# Fitting an antibody Fv to a bacterial HTH crp-type protein

The target, a bacterial HTH crp-type domain-containing protein or one domain of it: MIQLIEQVTFQKLDQRLAAILLRRGPALHTTHQQLADELGSVREVISRLLNDFKEQGAVAVERGKIFVLKETILQQIAQTEGDFSH

The starting binder, an antibody Fv: VH: EVQLVESGGGLVQPGGSLRLSCVASGLTISKSPMSWVRQAPGKGLEWVSAIQALEGYTYYSDSVKGRFTISRDSSMNTLYLQMDSLRVEDTAVYFCARLVFRPSPTLDFRVVFFAYWGQGTLVTVSS VL: QSVVTQPPSVSAAPGQKVTISCSGGSFKLDFRGVSWYQQLPGTAPKLLIYDYSQRPSGIPDRFSGSKSGTSATLDITGLQTGDEADYYCGTFGSYITKGVFGGGTKLTVL

Folding the sequences together gives this model.
């Protein structure tokens, strides 16, 4: 039974959301619920994460729209596992 | 072995300025998210500022925003805290710390924590 | 003034166990996880626990942590006089933009 182990891998939700915003930006016409559905999460968690990105200066969030303000912040978030191991 | 050594603390009058340094070994400052944390005498730990790896975006607590500036010098492998318009309430031991991100088996997001700490440098703001 | 609450002090005899709580009230501790730091008298803080329960190399297993609902706890068993220190929980309310520590707990070993 290896399915659970492989599912633990690889990118966490903050990384995956940043990647979607970079791929589909700089202006996304979407809702927090639609992003949650796509990412296998719930709207509340996506809303918290988008607010986190807004506080970092990476995005602006409006009703039904998300704007990428600083791609370099999102690129740093989206990177696979940091270089540091302990 | 990671080692962080702060310096530049001292006695300064209110309204004055001071620059703290944190020299790193065993890590590369420009590739490391870093933070300053302070502790007033007899009080708890207070987060002050942080700087991201690579592009170096900076963040500040509300108590120091507009007065303090975090920066780094890759050639000297050194983190700085420029403190301007100092107040008596800025009196504290200032610690340099390296932040680490790890995936969490139980949370949806990577966790972050203060993995390595320097020994601190004392700043006293007094008339 | 910390929104993250710890008891101000705890005490127990050598060999006993103490539990230190860390509660955020309305501050959500589960965004970036909870870590615990030991500060021995006159020294810098040292990481004890990260992500609620993960122990870095070199930390003895008599230090353990757990997530408890919206709170976190640190357990110290087999208390030694050398465990007498201040203990802080810490987290970030956002990526690395809103670091916060609990008010700290002074552990006395009697």
């Amino acid at each position: 039974m290896i399915q659970l182990i492989e599912q633990v891998t690889f990118q966490k939700l903050d990384q995956r959301l940043a990647a979607i915003l970079l791929r589909r930006g700089p202006a996304l016409h979407t809702t927090h619920q639609q992003l949650a559905d796509e990412l296998g999460s719930v709207r509340e968690v996506i809303s918290r994460l988008l607010n986190d990105f807004k506080e970092q200066g990476a995005v602006a969030v409006e009703r039904g729209k998300i704007f990428v303000l600083k791609e370099t912040i999102l690129q740093q978030i989206a990177q696979t596992e940091g270089d540091f191991s302990h | 072995e990671v080692q962080l050594v702060e310096s530049g603390g001292g006695l300064v009058q209110p309204g004055g300025s001071l620059r703290l340094s944190c020299v790193a070994s065993g890590l590369t400052i420009s590739k490391s998210p870093m933070s300053w944390v302070r502790q007033a005498p007899g009080k708890g730990l207070e987060w002050v500022s942080a700087i991201q790896a690579l592009e170096g975006y900076t963040y500040y607590s509300d108590s120091v925003k507009g007065r303090f500036t975090i920066s780094r010098d890759s050639s000297m492998n050194t983190l700085y805290l420029q403190m301007d318009s100092l107040r008596v309430e800025d009196t504290a031991v200032y610690f340099c710390a390296r932040l680490v991100f790890r995936p969490s088996p139980t949370l949806d997001f990577r966790v972050v924590f203060f993995a390595y700490w320097g020994q601190g440098t004392l700043v006293t703001v007094s008339s | 003034q910390s929104v993250v609450t710890q008891p101000p002090s705890v005490s127990a005899a050598p060999g006993q166990k103490v539990t230190i709580s860390c509660s955020g009230g309305s501050f959500k501790l589960d965004f970036r996880g909870v870590s615990w730091y030991q500060q021995l008298p006159g020294t810098a803080p040292k990481l004890l626990i990260y992500d609620y329960s993960q122990r870095p190399s070199g930390i003895p297993d008599r230090f353990s942590g757990s997530k408890s609902g919206t709170s976190a706890t640190l357990d110290i068993t087999g208390l030694q006089t050398g465990d007498e220190a201040d203990y802080y929980c810490g987290t970030f309310g956002s990526y690395i933009t809103k670091g916060v520590f609990g008010g700290g707990t002074k552990l006395t070993v009697l």

The site is largely helical. In the starting design, the light chain faces target Arg48, Asp52 and Glu55, while heavy CDR-H2 lies against target Gln56 and the stretch from Lys70 to Gln76. Heavy CDR-H3 runs along target Lys12 to Gln15 and also reaches target Val45, Leu49 and Phe84.

Binder residues are marked heavy or light and numbered sequentially along each chain, not by an antibody scheme. Nothing here is measured in a lab: the structures are predicted, and each effect is judged from the computed interface. Every trial makes one mutation in the incumbent, the best design so far, and is compared with it.

## CDR-H3 and CDR-L3

What does asparagine do in place of heavy Phe101, in CDR-H3? Computed binding goes up, and this variant becomes the incumbent. Both residues only graze target Glu81, and the contact changes lie elsewhere in the loop. Heavy Arg102 now meets target Phe84, while heavy Phe109 leaves target Asp14. Heavy Arg110 trades its salt bridge to target Asp14 for a backbone hydrogen bond and loses its bond to the backbone of target Ile77. A small polar residue may suit the position better than an underused aromatic ring, but the contacts offer no clear explanation.

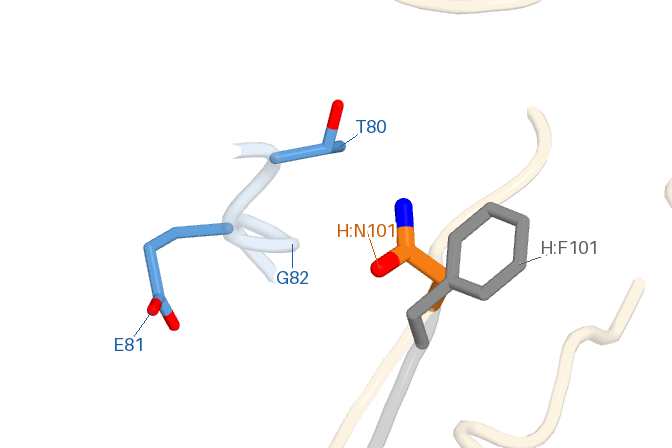
Asparagine (orange, the new side chain) in place of heavy Phe101 (gray, the old), with target Thr80, Glu81 and Gly82 in blue. Each close-up shows one of several predicted models, with close polar atoms joined by dashes; a bond that most other predictions lack is treated as absent in the text.

How does phenylalanine fare in place of heavy Asp108, further along CDR-H3? Predicted binding is sharply reduced, and the incumbent stays. The aspartate rests against target Leu13, and their backbones share a hydrogen bond. The variant cannot be placed reliably on the target, so its contacts are unknown. The ring may be too bulky for this close approach, or the loop may depend on aspartate for its shape.

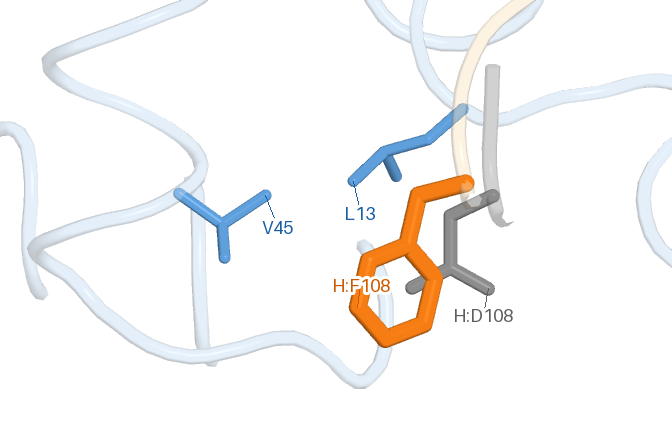
Phenylalanine in place of heavy Asp108, with target Leu13 and Val45.

What follows from glutamine in place of light Ser94, in CDR-L3? It comes out far behind in the prediction and is dropped. In the incumbent, serine sits against target Glu55, whereas the variant has no dependable modelled position. Both side chains are polar, so glutamine's extra length is a plausible cause.

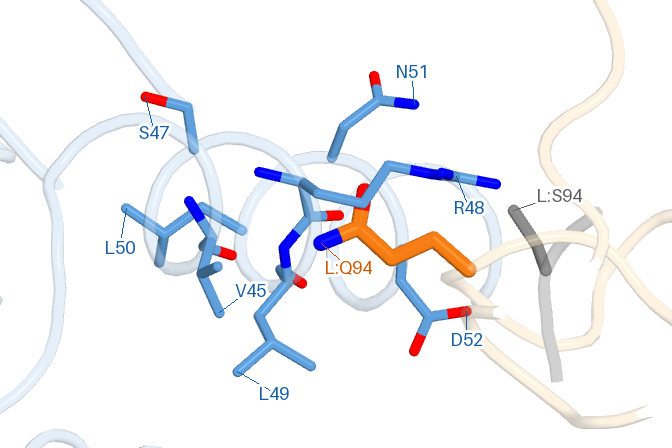
Glutamine in place of light Ser94, laid onto the earlier design's pose, near target Arg48, Asn51 and Asp52.

And leucine in place of heavy Ser104, in CDR-H3? Computed binding falls steeply, so serine stays. Its backbone hydrogen-bonds to target Lys12, but with leucine the prediction settles on no convincing complex. Leucine has the same backbone atoms, which suggests that its larger, hydrophobic side chain disturbs how the loop presents them.

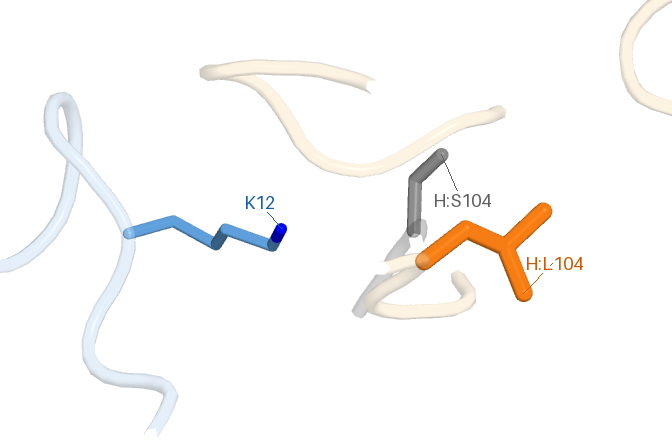
Leucine in place of heavy Ser104, with target Lys12.

## CDR-H3 along target Lys12 to Gln15

What happens with serine in place of heavy Arg110? The mutation is predicted to weaken binding and is not kept. Serine preserves the backbone hydrogen bond to target Asp14 but loses arginine's contacts with target Lys12 and Gln15. New hydrogen bonds, from heavy Gln52 to target Gln76 and from heavy Asn101 to target Thr80, apparently do not make up for the lost reach and charge.

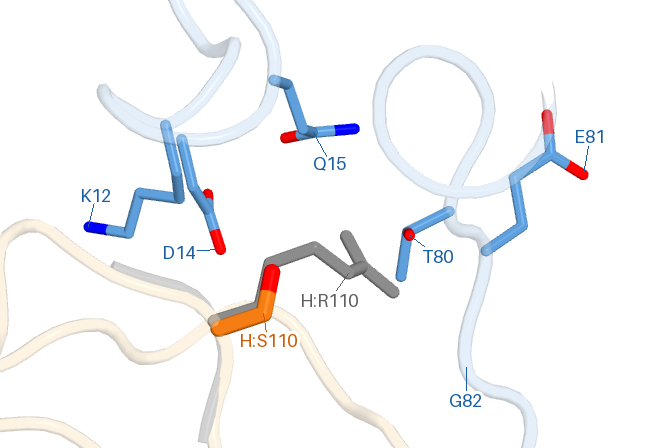
Serine in place of heavy Arg110, with target Lys12, Asp14, Gln15 and Thr80.

What about lysine in place of heavy Arg110? Predicted binding is greatly improved, and lysine joins heavy Asn101 in the incumbent. It keeps the backbone bond to target Asp14 and the contact with target Gln15. It leaves target Lys12, lies against target Ile77 and hydrogen-bonds to the backbones of target Gln76 and Ile77. Elsewhere, heavy Glu55 gains a hydrogen bond to target Thr72, and heavy Asp108 loses its packing against target Leu13.

Target Gln76 and Ile77 lie at the end of a helix, where exposed carbonyl oxygens can welcome a positive group. Lysine probably fits that spot better than the broader arginine, while serine cannot reach it.

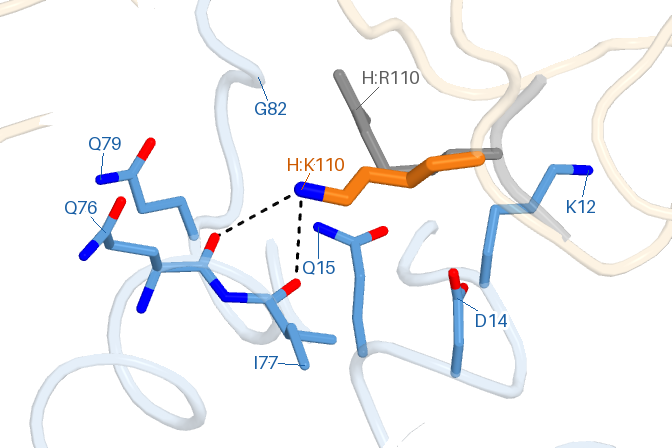
Lysine in place of heavy Arg110, with target Asp14, Gln15, Gln76 and Ile77.

How does leucine do in place of heavy Asp108? Computed binding goes down, and aspartate is retained. The bond between this residue's backbone and that of target Leu13 survives. Heavy Asn101 gains a backbone hydrogen bond to target Glu81, while light Ser94 loses touch with target Glu55. The local contacts do not explain the decline, though aspartate's charge or its influence on loop shape may matter.

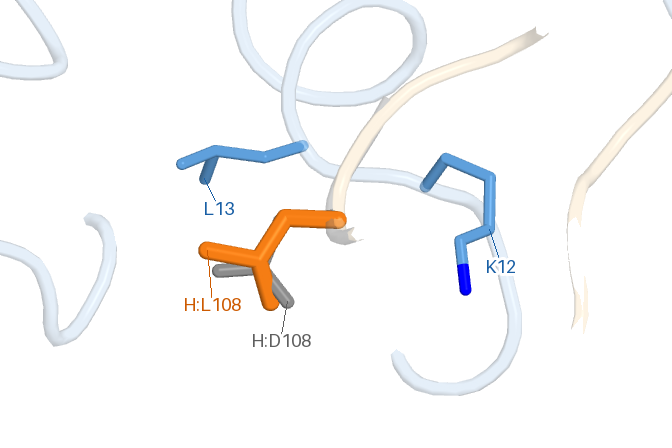
Leucine in place of heavy Asp108, with target Lys12 and Leu13.

## CDR-L1 and the heavy loops

What is the effect of serine in place of light Asp30, in CDR-L1? The variant comes out behind in the prediction and is set aside. Aspartate forms a salt bridge with target Arg48, whereas neutral serine makes no lasting target contact. Light Lys28 also loses its contact with that arginine. The acid probably both holds the target's positive charge and makes the nearby lysine easier to accommodate.

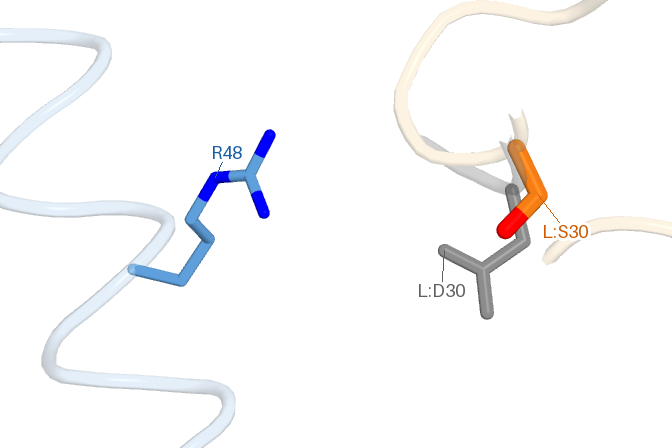
Serine in place of light Asp30, with target Arg48.

What does arginine do in place of heavy Gln52, in CDR-H2? It is predicted to strengthen binding and is carried forward with heavy Asn101 and Lys110. Glutamine hydrogen-bonds to target Gln56. Arginine keeps that link, adds a hydrogen bond to target Gln76 and lies along target Ile73. Nearby, heavy Tyr57 gains contact with target Gly57, and heavy Glu55 stops resting on target Thr72. Arginine's length and branched donor group seem to let it span glutamines on separate helices.

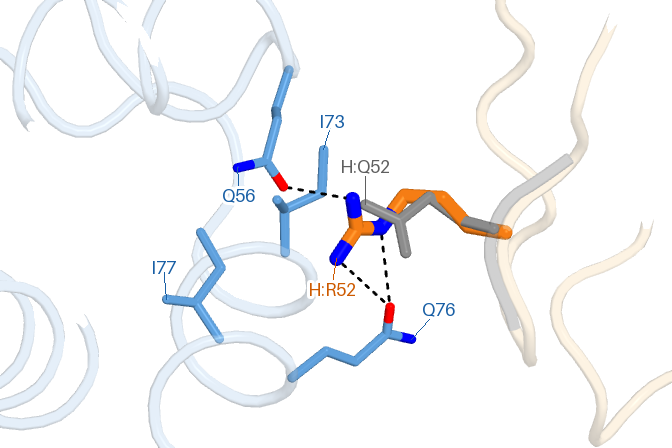
Arginine in place of heavy Gln52, with target Gln56, Ile73, Gln76 and Ile77.

With heavy Arg52 present, how does leucine fare in place of heavy Asp108? Predicted binding is again reduced, and the incumbent stands. This time the backbone bond to target Leu13 disappears, and leucine only brushes target Lys12, Leu13, Asp14 and Val45. Heavy Lys110 loses its packing against target Asp14 and its bond to the backbone of target Gln76, and heavy Asn101 loses a hydrogen bond to target Glu81. Gains elsewhere, including a salt bridge from heavy Arg98 to target Asp83, do not appear to compensate. Together with the phenylalanine result, this suggests that hydrophobic side chains suit the position poorly.

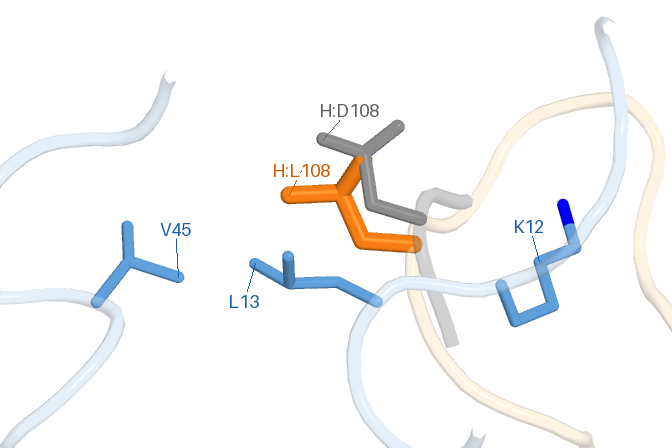
Leucine in place of heavy Asp108, with target Lys12, Leu13 and Val45.

## The light chain around target Asp52

What comes of tyrosine in place of light Arg32, in CDR-L1? Computed binding drops a long way, so arginine stays. It forms salt bridges with target Asp14 and Asp52, tying together separate parts of the site. Tyrosine touches and hydrogen-bonds to target Asp52 alone. Among other shifts, heavy Pro103 leaves target Lys12, and heavy Phe109 replaces heavy Lys110 in packing against target Asp14. The likely cost is the missing positive charge between the target's acids.

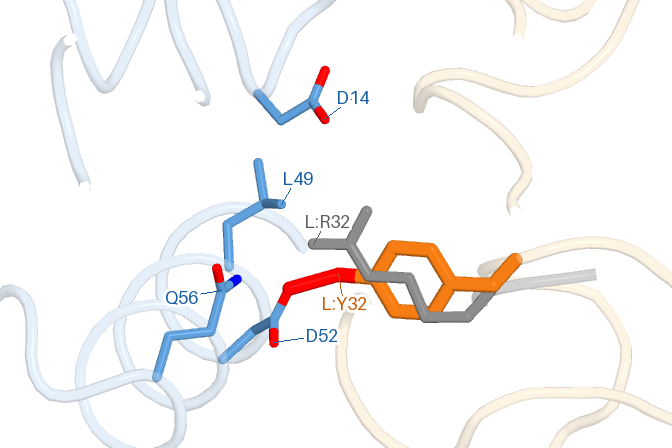
Tyrosine in place of light Arg32, with target Asp14, Leu49, Asp52 and Gln56.

And arginine in place of light Tyr95, in CDR-L3? This mutation is predicted to weaken binding greatly and is discarded. Tyrosine lies against target Gln56 and hydrogen-bonds through its backbone to target Asp52. Arginine keeps neither interaction and merely skims that aspartate, while heavy Lys110 loses its packing against target Ile77. The flat ring seems to seat the loop in a way that a flexible cation cannot, even with acids nearby.

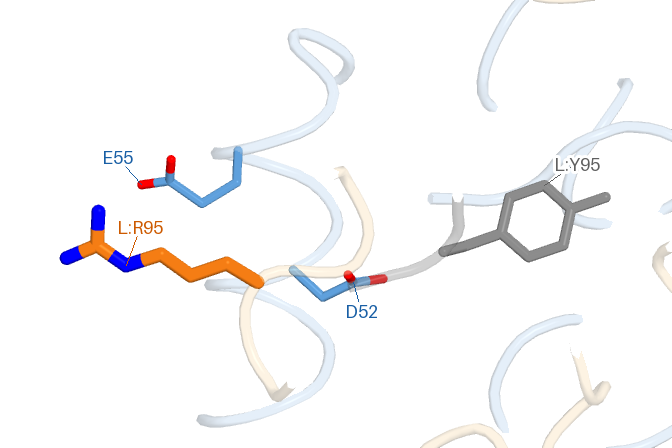
Arginine in place of light Tyr95, with the old binder laid onto the new pose, beside target Asp52 and Glu55.

## The heavy chain at target Lys12 and Gln56

How does arginine behave in place of heavy Ser104, in CDR-H3? It comes out far behind in the prediction, and serine remains. The backbone hydrogen bond to target Lys12 gives way to a glancing contact, the binder shifts on the target, and heavy Pro103 loses both target Lys12 and Thr80. Repulsion from the target lysine may contribute, but neutral leucine also fares badly here, so size is the simpler shared explanation.

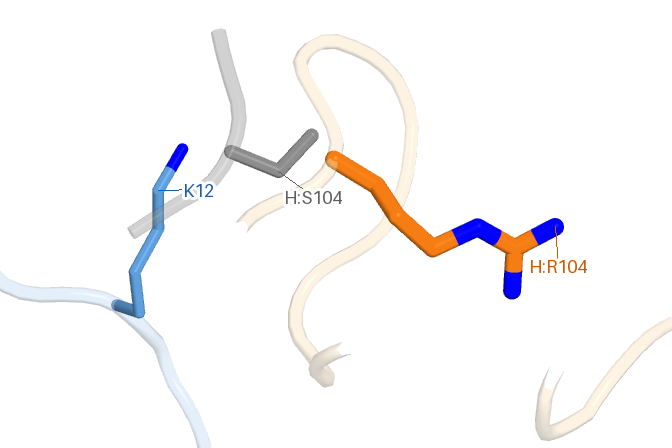
Arginine in place of heavy Ser104, with target Lys12.

What happens with aspartate in place of heavy Arg52, in CDR-H2? Predicted binding is much reduced, and arginine is kept. Aspartate scarcely reaches target Gln76, and the hydrogen bonds to target Gln56 and Gln76 vanish along with the contact to target Ile73. Heavy Leu54 and Glu55 pick up contacts with target Gln76 and Thr72, respectively, but the short acid seems unable to bridge the helices.

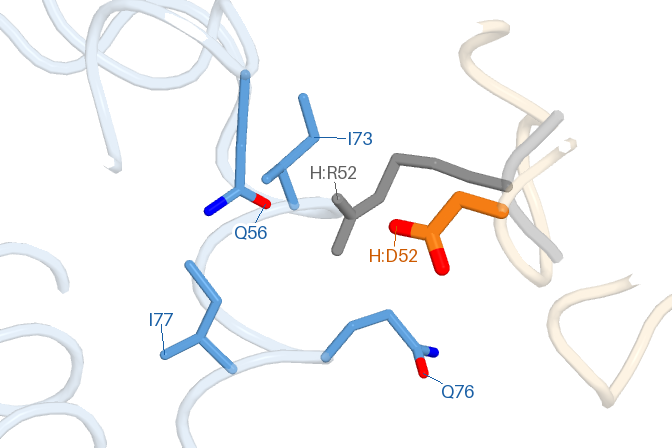
Aspartate in place of heavy Arg52, with target Gln56, Ile73, Gln76 and Ile77.

What does arginine do in place of heavy Tyr59, also in CDR-H2? Computed binding goes down sharply, leaving the incumbent unchanged. Tyrosine rests against target Gln56 and hydrogen-bonds to its backbone. The variant yields no trustworthy arrangement to inspect, so it is only an inference that the rigid ring and the placement of its hydroxyl are what matter.

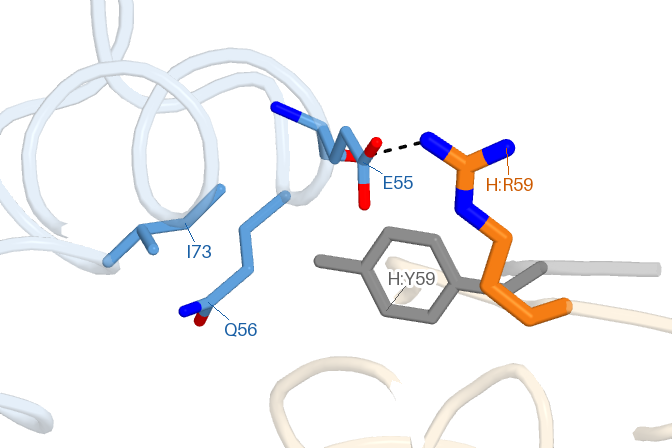
Arginine in place of heavy Tyr59, with target Glu55, Gln56 and Ile73.

How does glutamate fare in place of heavy Pro103, in CDR-H3? The mutation is predicted to weaken binding and is not adopted. Proline touches target Lys12 and Thr80. Glutamate keeps only the lysine contact and forms no salt bridge with it. Heavy Asn101 loses a hydrogen bond to target Glu81, and heavy Lys110 no longer nestles against target Asp14 and Ile77. Proline's rigidity may help hold the rest of the loop in position.

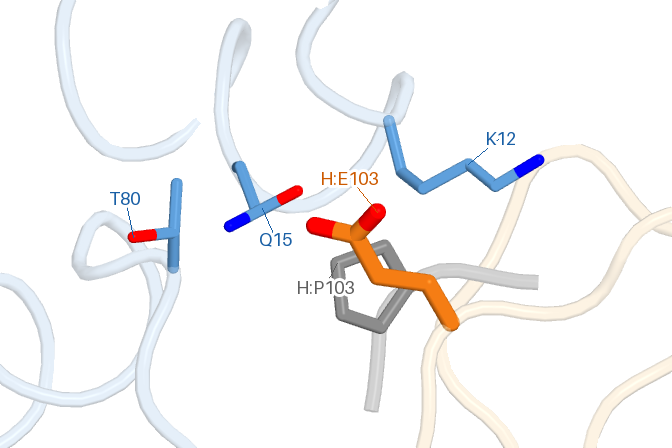
Glutamate in place of heavy Pro103, with target Lys12, Gln15 and Thr80.

## The whole interface

The best design overall has asparagine in place of heavy Phe101, lysine in place of heavy Arg110 and arginine in place of heavy Gln52. It comes out far ahead of the start in the prediction, with a confidently modelled interface.

Its sequence: VH: EVQLVESGGGLVQPGGSLRLSCVASGLTISKSPMSWVRQAPGKGLEWVSAIRALEGYTYYSDSVKGRFTISRDSSMNTLYLQMDSLRVEDTAVYFCARLVNRPSPTLDFKVVFFAYWGQGTLVTVSS VL: QSVVTQPPSVSAAPGQKVTISCSGGSFKLDFRGVSWYQQLPGTAPKLLIYDYSQRPSGIPDRFSGSKSGTSATLDITGLQTGDEADYYCGTFGSYITKGVFGGGTKLTVL

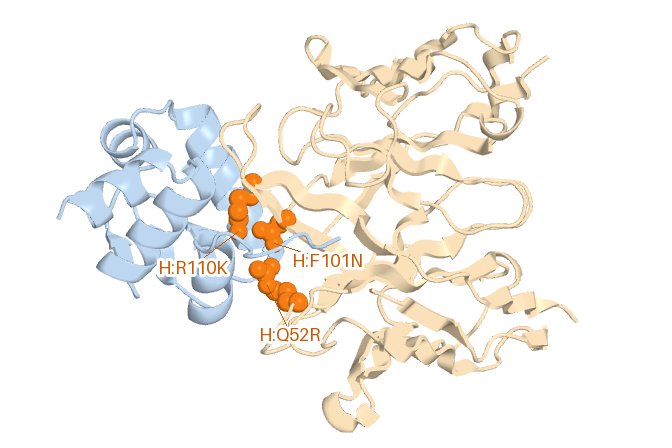
The final complex, with the target in pale blue, the binder in pale orange and the side chains of heavy Arg52, Asn101 and Lys110 as orange spheres.

In CDR-H3, the predictions favor lysine at heavy 110, reaching the backbone of target Gln76, Ile77 and Gln79. Around it they favor asparagine over phenylalanine at heavy 101, rigid proline at heavy 103, small serine at heavy 104 and aspartate at heavy 108. Near target Gln56, they favor a long hydrogen-bond donor, arginine, at heavy 52 and tyrosine rings at heavy 59 and light 95. Elsewhere on the light chain, they favor a small serine at light 94 and matched charges: light Asp30 for target Arg48, and light Arg32 for target Asp14 and Asp52.

The modelled interface also has hydrophobic contacts that these trials do not test. Heavy Phe109 and light Phe31 meet target Leu49, and residues from both chains surround target Phe84.

The predictions argue against removing the charges at light 30 and 32, putting short side chains at heavy 52 or 110, or exchanging the tyrosines by target Gln56 for arginine. They also disfavor bulk at heavy 104 or light 94, glutamate at heavy 103 and hydrophobic residues at heavy 108. Even where the binder meets this target through its backbone, the choice of side chain matters to predicted binding.